# Nanobody variants against TusB

How can a binder cover a largely greasy protein surface while also satisfying its polar groups? That was the problem posed by this site on TusB, a sulfurtransferase complex subunit from Gammaproteobacteria. Aromatic and aliphatic side chains lay alongside acidic residues and a strand whose backbone could form hydrogen bonds. Burying nonpolar surface is generally favorable, but a polar group stripped of water needs a new partner.

Target sequence: MSTTLHILFSAELPPALARLWSPGDSLLLAGAAVTLALRARPDGGQPATALPAPVFALAADVQARGLGERWPAGTPLLEAEDWVRLVTRHDKSLSWS

Starting nanobody (VHH) sequence: QLQLVESGGGLVQAGGSLRLSCTASGRLIFTGWFRQGPGKEREFVALIFMPTGSTYYADSVKGRFTISRDNAKNTLYLQMNSLKSEDTAVYYCAALAYTDRALQVKLYWGKGTRVTVSS

All structures and binding outcomes here were predicted by computer, and none was measured. Residues are numbered sequentially along each chain, without an antibody numbering scheme.

In the starting model, the binder's Ile29 and Phe30, in its first binding loop (CDR1), and Phe49, in CDR2, together covered target Phe9, Trp83 and Val84. In CDR3, binder Leu103 and Val105 paired their backbones with target Ser95 and Ser93, while binder Leu96 and Leu107 rested on target Val87. Each design was made from and compared with the best so far, called the working design, and its edits were carried forward only where stated.

1. With L47Y, L96K and Q104P, the nanobody was predicted to bind far worse. Binder Leu96 had rested on target Val87, while the other two residues only grazed the target. The variant could not be placed reliably. A charge against a nonpolar helix, or proline in a pairing strand, could have been responsible, but the edits were not separated.

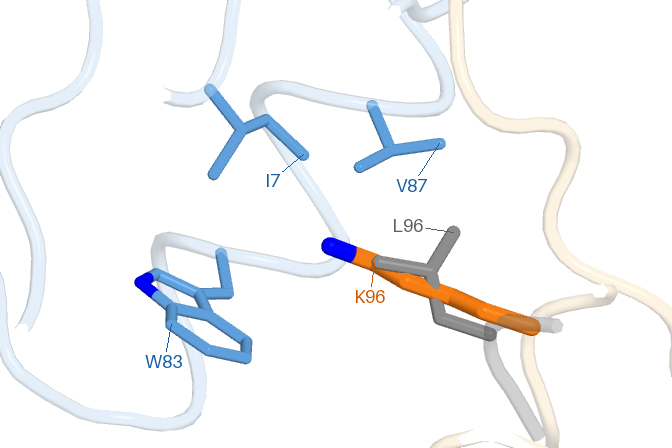
L96K, laid onto the earlier pose near target Ile7, Trp83 and Val87, with the old side chain gray, the new one orange and target residues blue. Dashes in these pictures mark polar contacts in a single prediction; the text follows the consensus of the predictions, so the two can differ.

2. The F30Y, L96Y, L103H variant, set against the working design, was a weaker predicted binder. Binder Phe30 had covered target Trp83 and Val84, binder Leu96 target Val87, and binder Leu103 target Leu94 and Trp96. No dependable pose emerged. Each edit brought a polar group to a nonpolar contact, which may have made burial costlier.

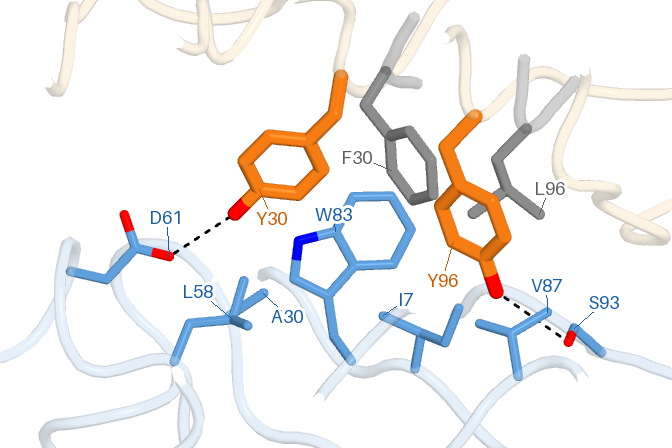
L96Y and F30Y, with target residues including Leu58, Trp83 and Val87.

3. Upon F30R and V105N, the complex was predicted to form less readily. Binder Phe30 had lain against target Trp83 and Val84, and binder Val105 against target Ser93. The new arrangement was uncertain, but arginine and asparagine both interact well with water and were plausibly poor substitutes for sheltered hydrocarbon.

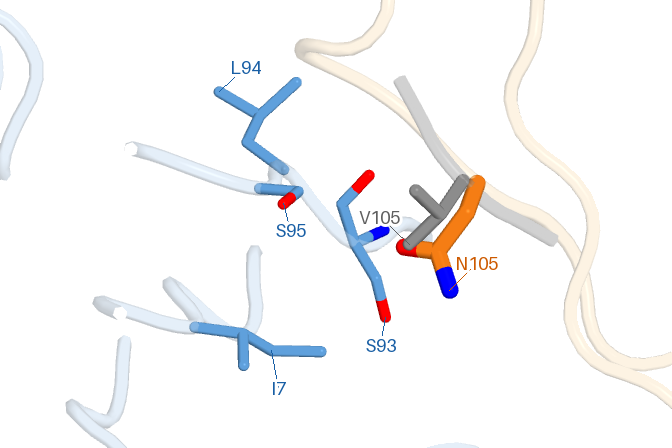
V105N, laid onto the earlier pose beside target Ile7, Ser93, Leu94 and Ser95.

4. Variant S54T left predicted affinity about level. Neither serine nor threonine at this CDR2 position held a steady contact with the target, so the added methyl group apparently had nothing to engage. Elsewhere, binder Leu96 picked up packing against target Trp83, without evident benefit.

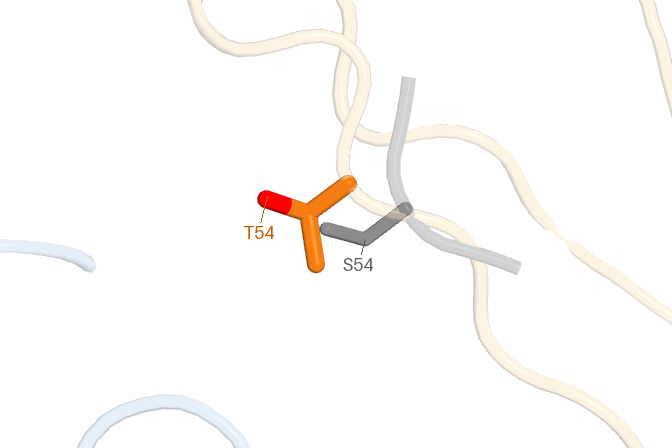
S54T, with no target residue near enough to be drawn.

5. As for L103F and L107F, the nanobody ended up binding far worse in the prediction. Binder Leu103 had fitted against target Leu94 and Trp96, and binder Leu107 against target Val87. The variant had no trustworthy pose. Since both positions stayed hydrophobic, the result suggested that shape mattered, with a flat, bulky ring fitting poorly in at least one place.

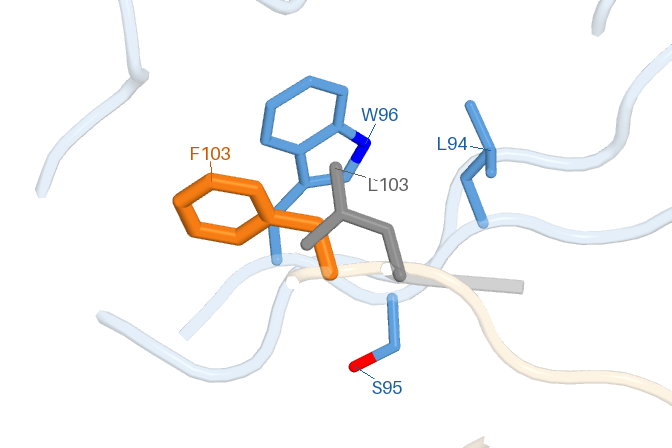
L103F beside target Leu94, Ser95 and Trp96.

6. The I29W, Y98Q variant was modelled as a binder roughly equivalent to the working design. Binder Trp29 kept isoleucine's contact with target Phe9 but traded target Trp83 for Ser95. Binder Gln98 preserved tyrosine's hydrogen bond to that serine, though not its packing. Binder Leu96 also reached target Trp83, and the backbone of binder Leu103 gained hydrogen bonding to target Ser95. Gains and losses may have cancelled.

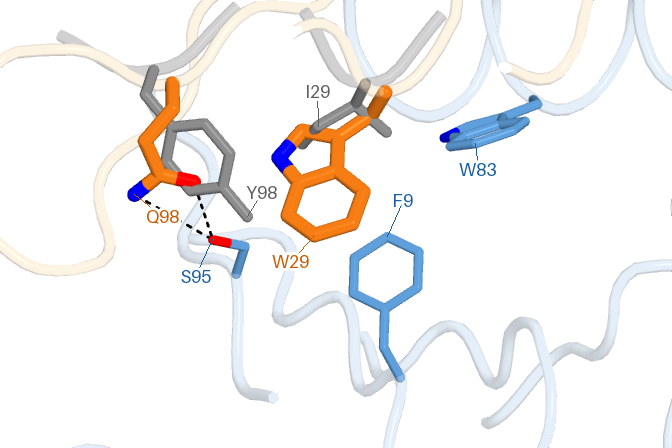
I29W and Y98Q near target Phe9, Trp83 and Ser95.

7. After L96M, L103R and V105Q, the complex was expected to form less readily. The original CDR3 residues had covered target Val87 and the strand from Ser93 to Trp96, and their replacements could not be positioned with confidence. Methionine retained nonpolar character, making the long, polar arginine and glutamine the likelier causes on chemical grounds.

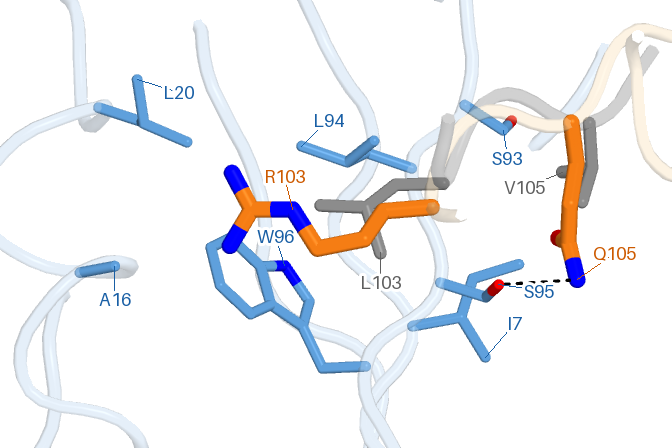
V105Q and L103R, with target residues including Ser93, Leu94, Ser95 and Trp96.

8. Variant L107K brought a large loss of predicted affinity. Binder Leu107 had leaned on Val87 in a target helix, and with lysine no reliable complex was obtained. Because this edit stood alone, the loss belonged to it. A likely reason was that the nonpolar helix face offered nothing to compensate for dehydrating a charged amino group.

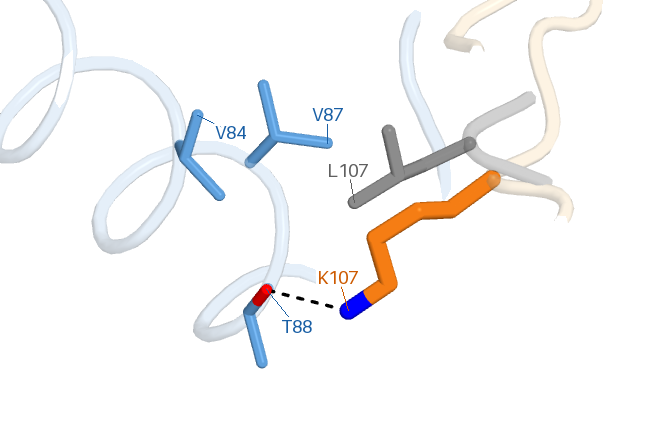
L107K near target Val84, Val87 and Thr88.

9. With A102P and L103G, the nanobody ended up with worse predicted binding. Binder Ala102 had only brushed target Leu94, whereas binder Leu103 had packed against both that residue and target Trp96. The variant's placement was unresolved. Glycine removed the packing side chain and may also have loosened the backbone that paired with the target.

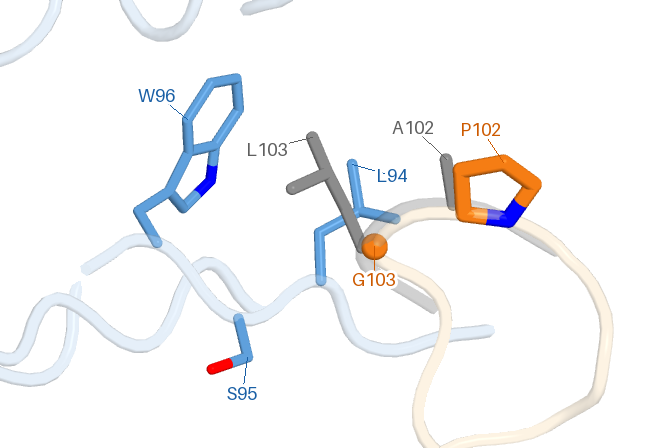
L103G and A102P, laid onto the earlier pose beside target Leu94, Ser95 and Trp96.

10. The Y56A, Q104E variant, compared with the working design, was a stronger predicted binder. Binder Ala56 gave up tyrosine's packing on target Ala60 and Ala80, and binder Glu104, like glutamine, only skimmed target Lys92, Ser93 and Leu94. Binder Leu96 gained target Trp83, while binder Leu107 lost target Val87. These contacts did not readily explain the gain, although relief of crowding or attraction between glutamate and lysine was possible. Both edits entered the working design.

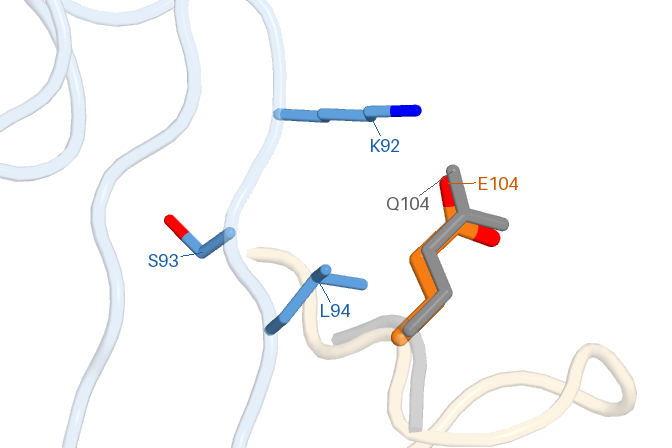
Q104E beside target Lys92, Ser93 and Leu94.

11. Upon A56Y, A102P and L103G, the modelled complex formed less readily. Binder Tyr56 regained target Ala60 and Ala80, and binder Pro102 lost alanine's faint touch on target Leu94. Binder Gly103 kept the backbone hydrogen bond to target Ser95 but lost the packing on target Leu94 and Trp96. Backbone pairing alone therefore seemed insufficient, although the returning tyrosine could have shared the blame.

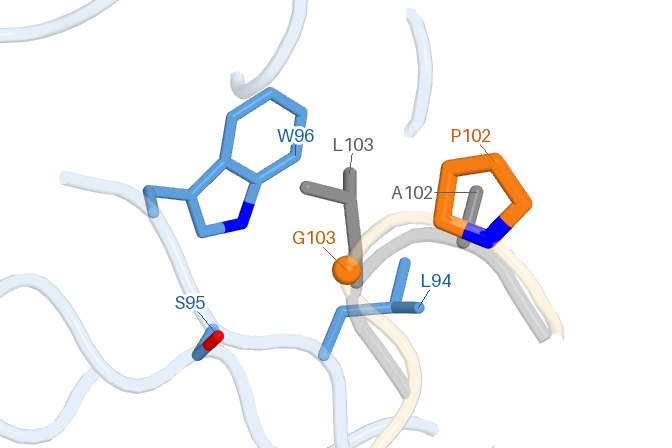
L103G and A102P beside target Leu94, Ser95 and Trp96.

12. Variant V105S lowered predicted affinity. Binder Ser105 retained the backbone bond to target Ser93 but exchanged valine's packing there for a hydrogen bond to target Ser95. Meanwhile, binder Tyr98 lost its own bond to target Ser95, binder Leu96 left target Trp83, and binder Phe49 reached target Leu58. The new hydrogen bond apparently just replaced an existing one, at the cost of a branched side chain well suited to strands.

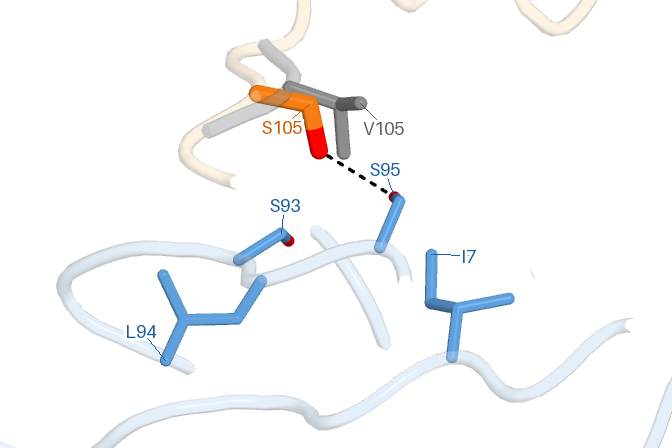
V105S near target Ile7, Ser93, Leu94 and Ser95.

13. As for F49G, M50I and A102P, the nanobody was predicted to bind better. Binder Gly49 lost phenylalanine's contact with target Phe9, binder position 50 had no steady contact before or after, and binder Pro102 grazed target Leu94 as alanine had. Binder Phe30 exchanged target Val84 for Leu58. Removing a large ring may have let the loops settle differently, but no edit could be credited alone. All three were carried forward.

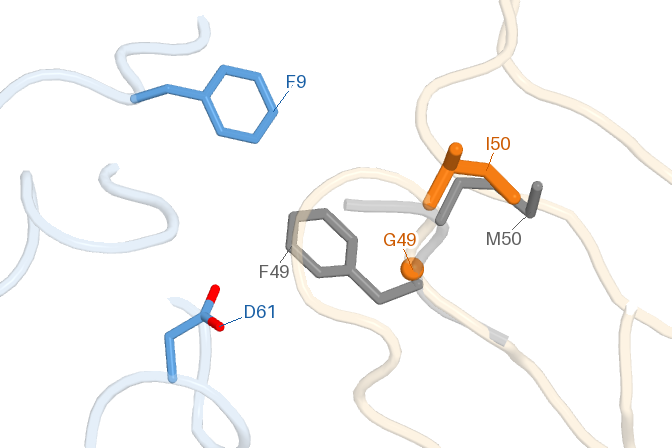
F49G and M50I near target Phe9 and Asp61.

14. The L47Y, L96D, L103G variant, set against the working design, was a far weaker predicted binder. By now binder Leu47 packed against target Ala80 and Trp83, and binder Leu96 against target Trp83 and Val87. No convincing pose was found. Crowding by tyrosine, a carboxylate on a greasy surface and removal of the binder's Leu103 side chain were all plausible contributors.

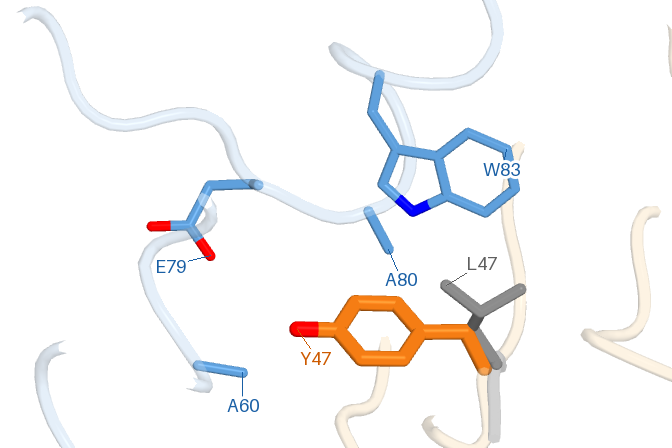
L47Y, laid onto the earlier pose near target Ala60, Glu79, Ala80 and Trp83.

15. Upon S54T, the complex was predicted to form far more readily. Binder Ser54 had by this stage come just within reach of target Asp61. Threonine hydrogen-bonded to that aspartate and packed against it and target Ala60. Binder Phe30 added target Ile7 and Leu28, and binder Phe34 gained target Trp83 as binder Leu96 lost it. The same edit had been neutral in design 4, so the intervening edits had probably positioned the loop to use threonine's hydroxyl and methyl groups. It joined the working design.

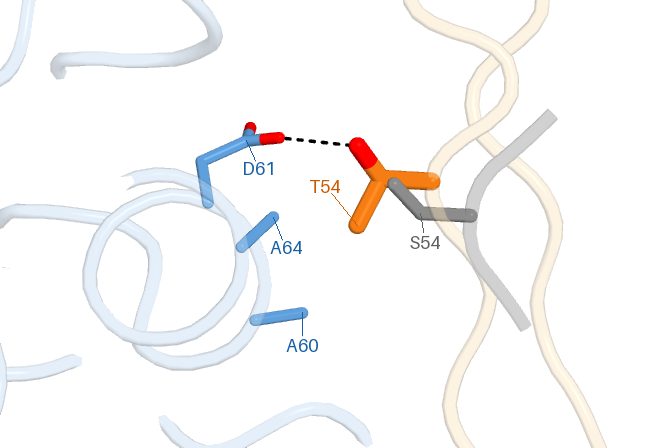
S54T beside target Ala60, Asp61 and Ala64.

16. The variant with I29V, L47V and Y98N showed a loss of predicted affinity. Binder Val29 kept target Phe9 but lost Ile7, binder Val47 kept target Trp83 but lost Ala80, and binder Asn98 no longer engaged target Ser95. Binder Phe30 also left target Leu28, and binder Phe44 and Ala94 left target Trp83. All three side chains were smaller and seemingly fell short of their partners.

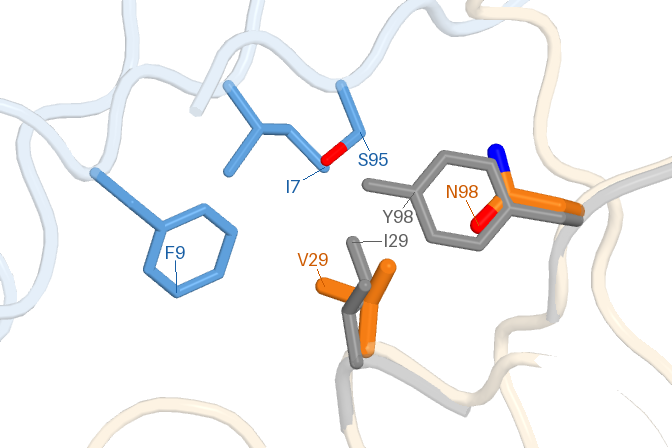
I29V and Y98N near target Ile7, Phe9 and Ser95.

17. With A56Y, L103N and V105A, the nanobody ended up binding far worse in the model. Binder Asn103 lost target Trp96 and the backbone bond to target Ser95, and binder Ala105 lost packing on that serine. Binder Tyr56 packed broadly and hydrogen-bonded to target Asp61, yet binder Phe30 lost target Leu28 and Leu58, and binder Phe34 lost target Trp83. The added contacts apparently could not offset a looser strand and hydrophobic center.

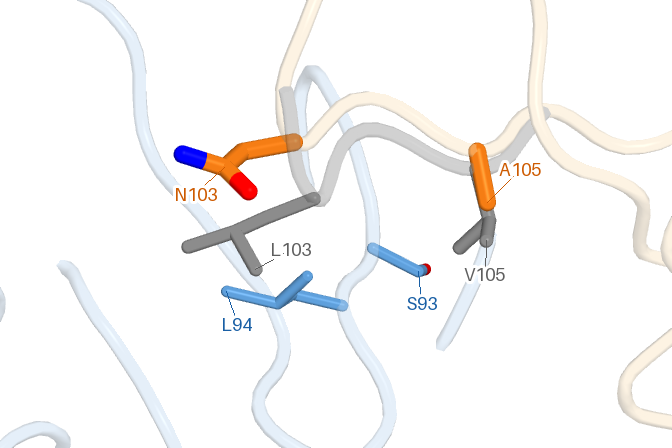
L103N and V105A beside target Ser93 and Leu94, with the old binder laid onto the new pose.

18. The L47M, P51H, A56L variant was a far weaker predicted binder than the working design. Binder Met47 kept target Trp83 but lost Ala80, and binder His51 gave up proline's packing on target Phe9. Binder Leu56 pressed on target Ala60 and Ala80, while binder Phe34, Phe44 and Ala94 all lost target Trp83. Bulk at position 56 may have propped the surfaces apart, though its effect was not isolated.

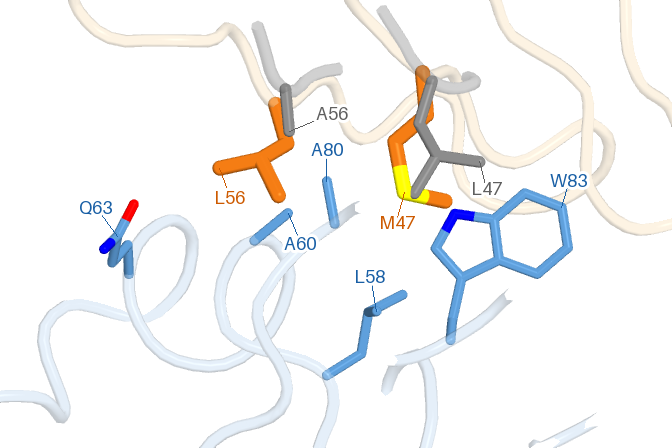
L47M and A56L, with target residues including Ala60, Ala80 and Trp83.

The best of the series was design 15, which carried F49G, M50I, S54T, Y56A, A102P and Q104E. Its predicted binding was far better than that of the start, and its interface was modelled with confidence.

Final sequence: QLQLVESGGGLVQAGGSLRLSCTASGRLIFTGWFRQGPGKEREFVALIGIPTGTTAYADSVKGRFTISRDNAKNTLYLQMNSLKSEDTAVYYCAALAYTDRPLEVKLYWGKGTRVTVSS

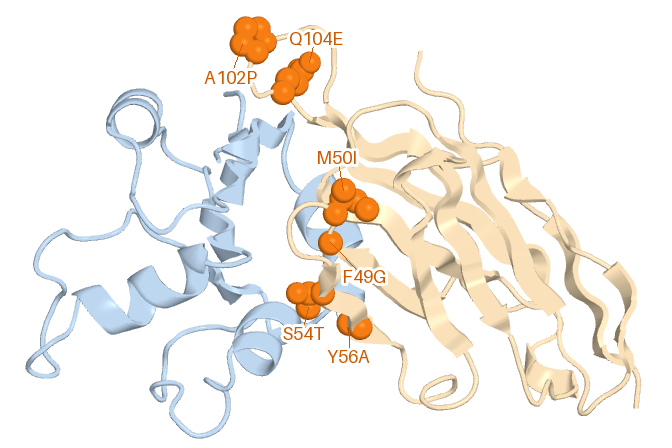
The whole final complex, with the target pale blue, the binder pale orange and side chains that differ from the start as orange spheres.

The predictions favored a binder that covered TusB's nonpolar surface closely. Binder Phe30 sat among target Ile7, Phe9, Leu28, Leu58 and Trp83, with binder Ile29, Pro51 and Thr52 also against target Phe9. The binder's aromatic Phe34, Phe44 and Trp109 and aliphatic Leu47, Ala94, Leu96 and Leu107 covered the target helix from Ala80 to Val87. Several of these were never varied, so their roles rested on the modelled contacts alone.

Along the target strand from Ser93 to Trp96, the predictions favored backbone pairing supported by leucine at binder position 103 and valine at 105, with a side chain at 98 long enough to hydrogen-bond to target Ser95. Near target Ala60 and Asp61, they favored threonine at binder position 54, in a background that included small residues at 49 and 56.

They disfavored lysine at binder position 107 and serine at 105, each tested alone. On the less direct evidence of combined edits, they also argued against replacing binder Phe30, Leu47, Leu96 or Leu103, particularly with polar or charged residues, and against returning bulk to position 56. An added contact was no guarantee of better predicted binding when packing or strand pairing suffered elsewhere.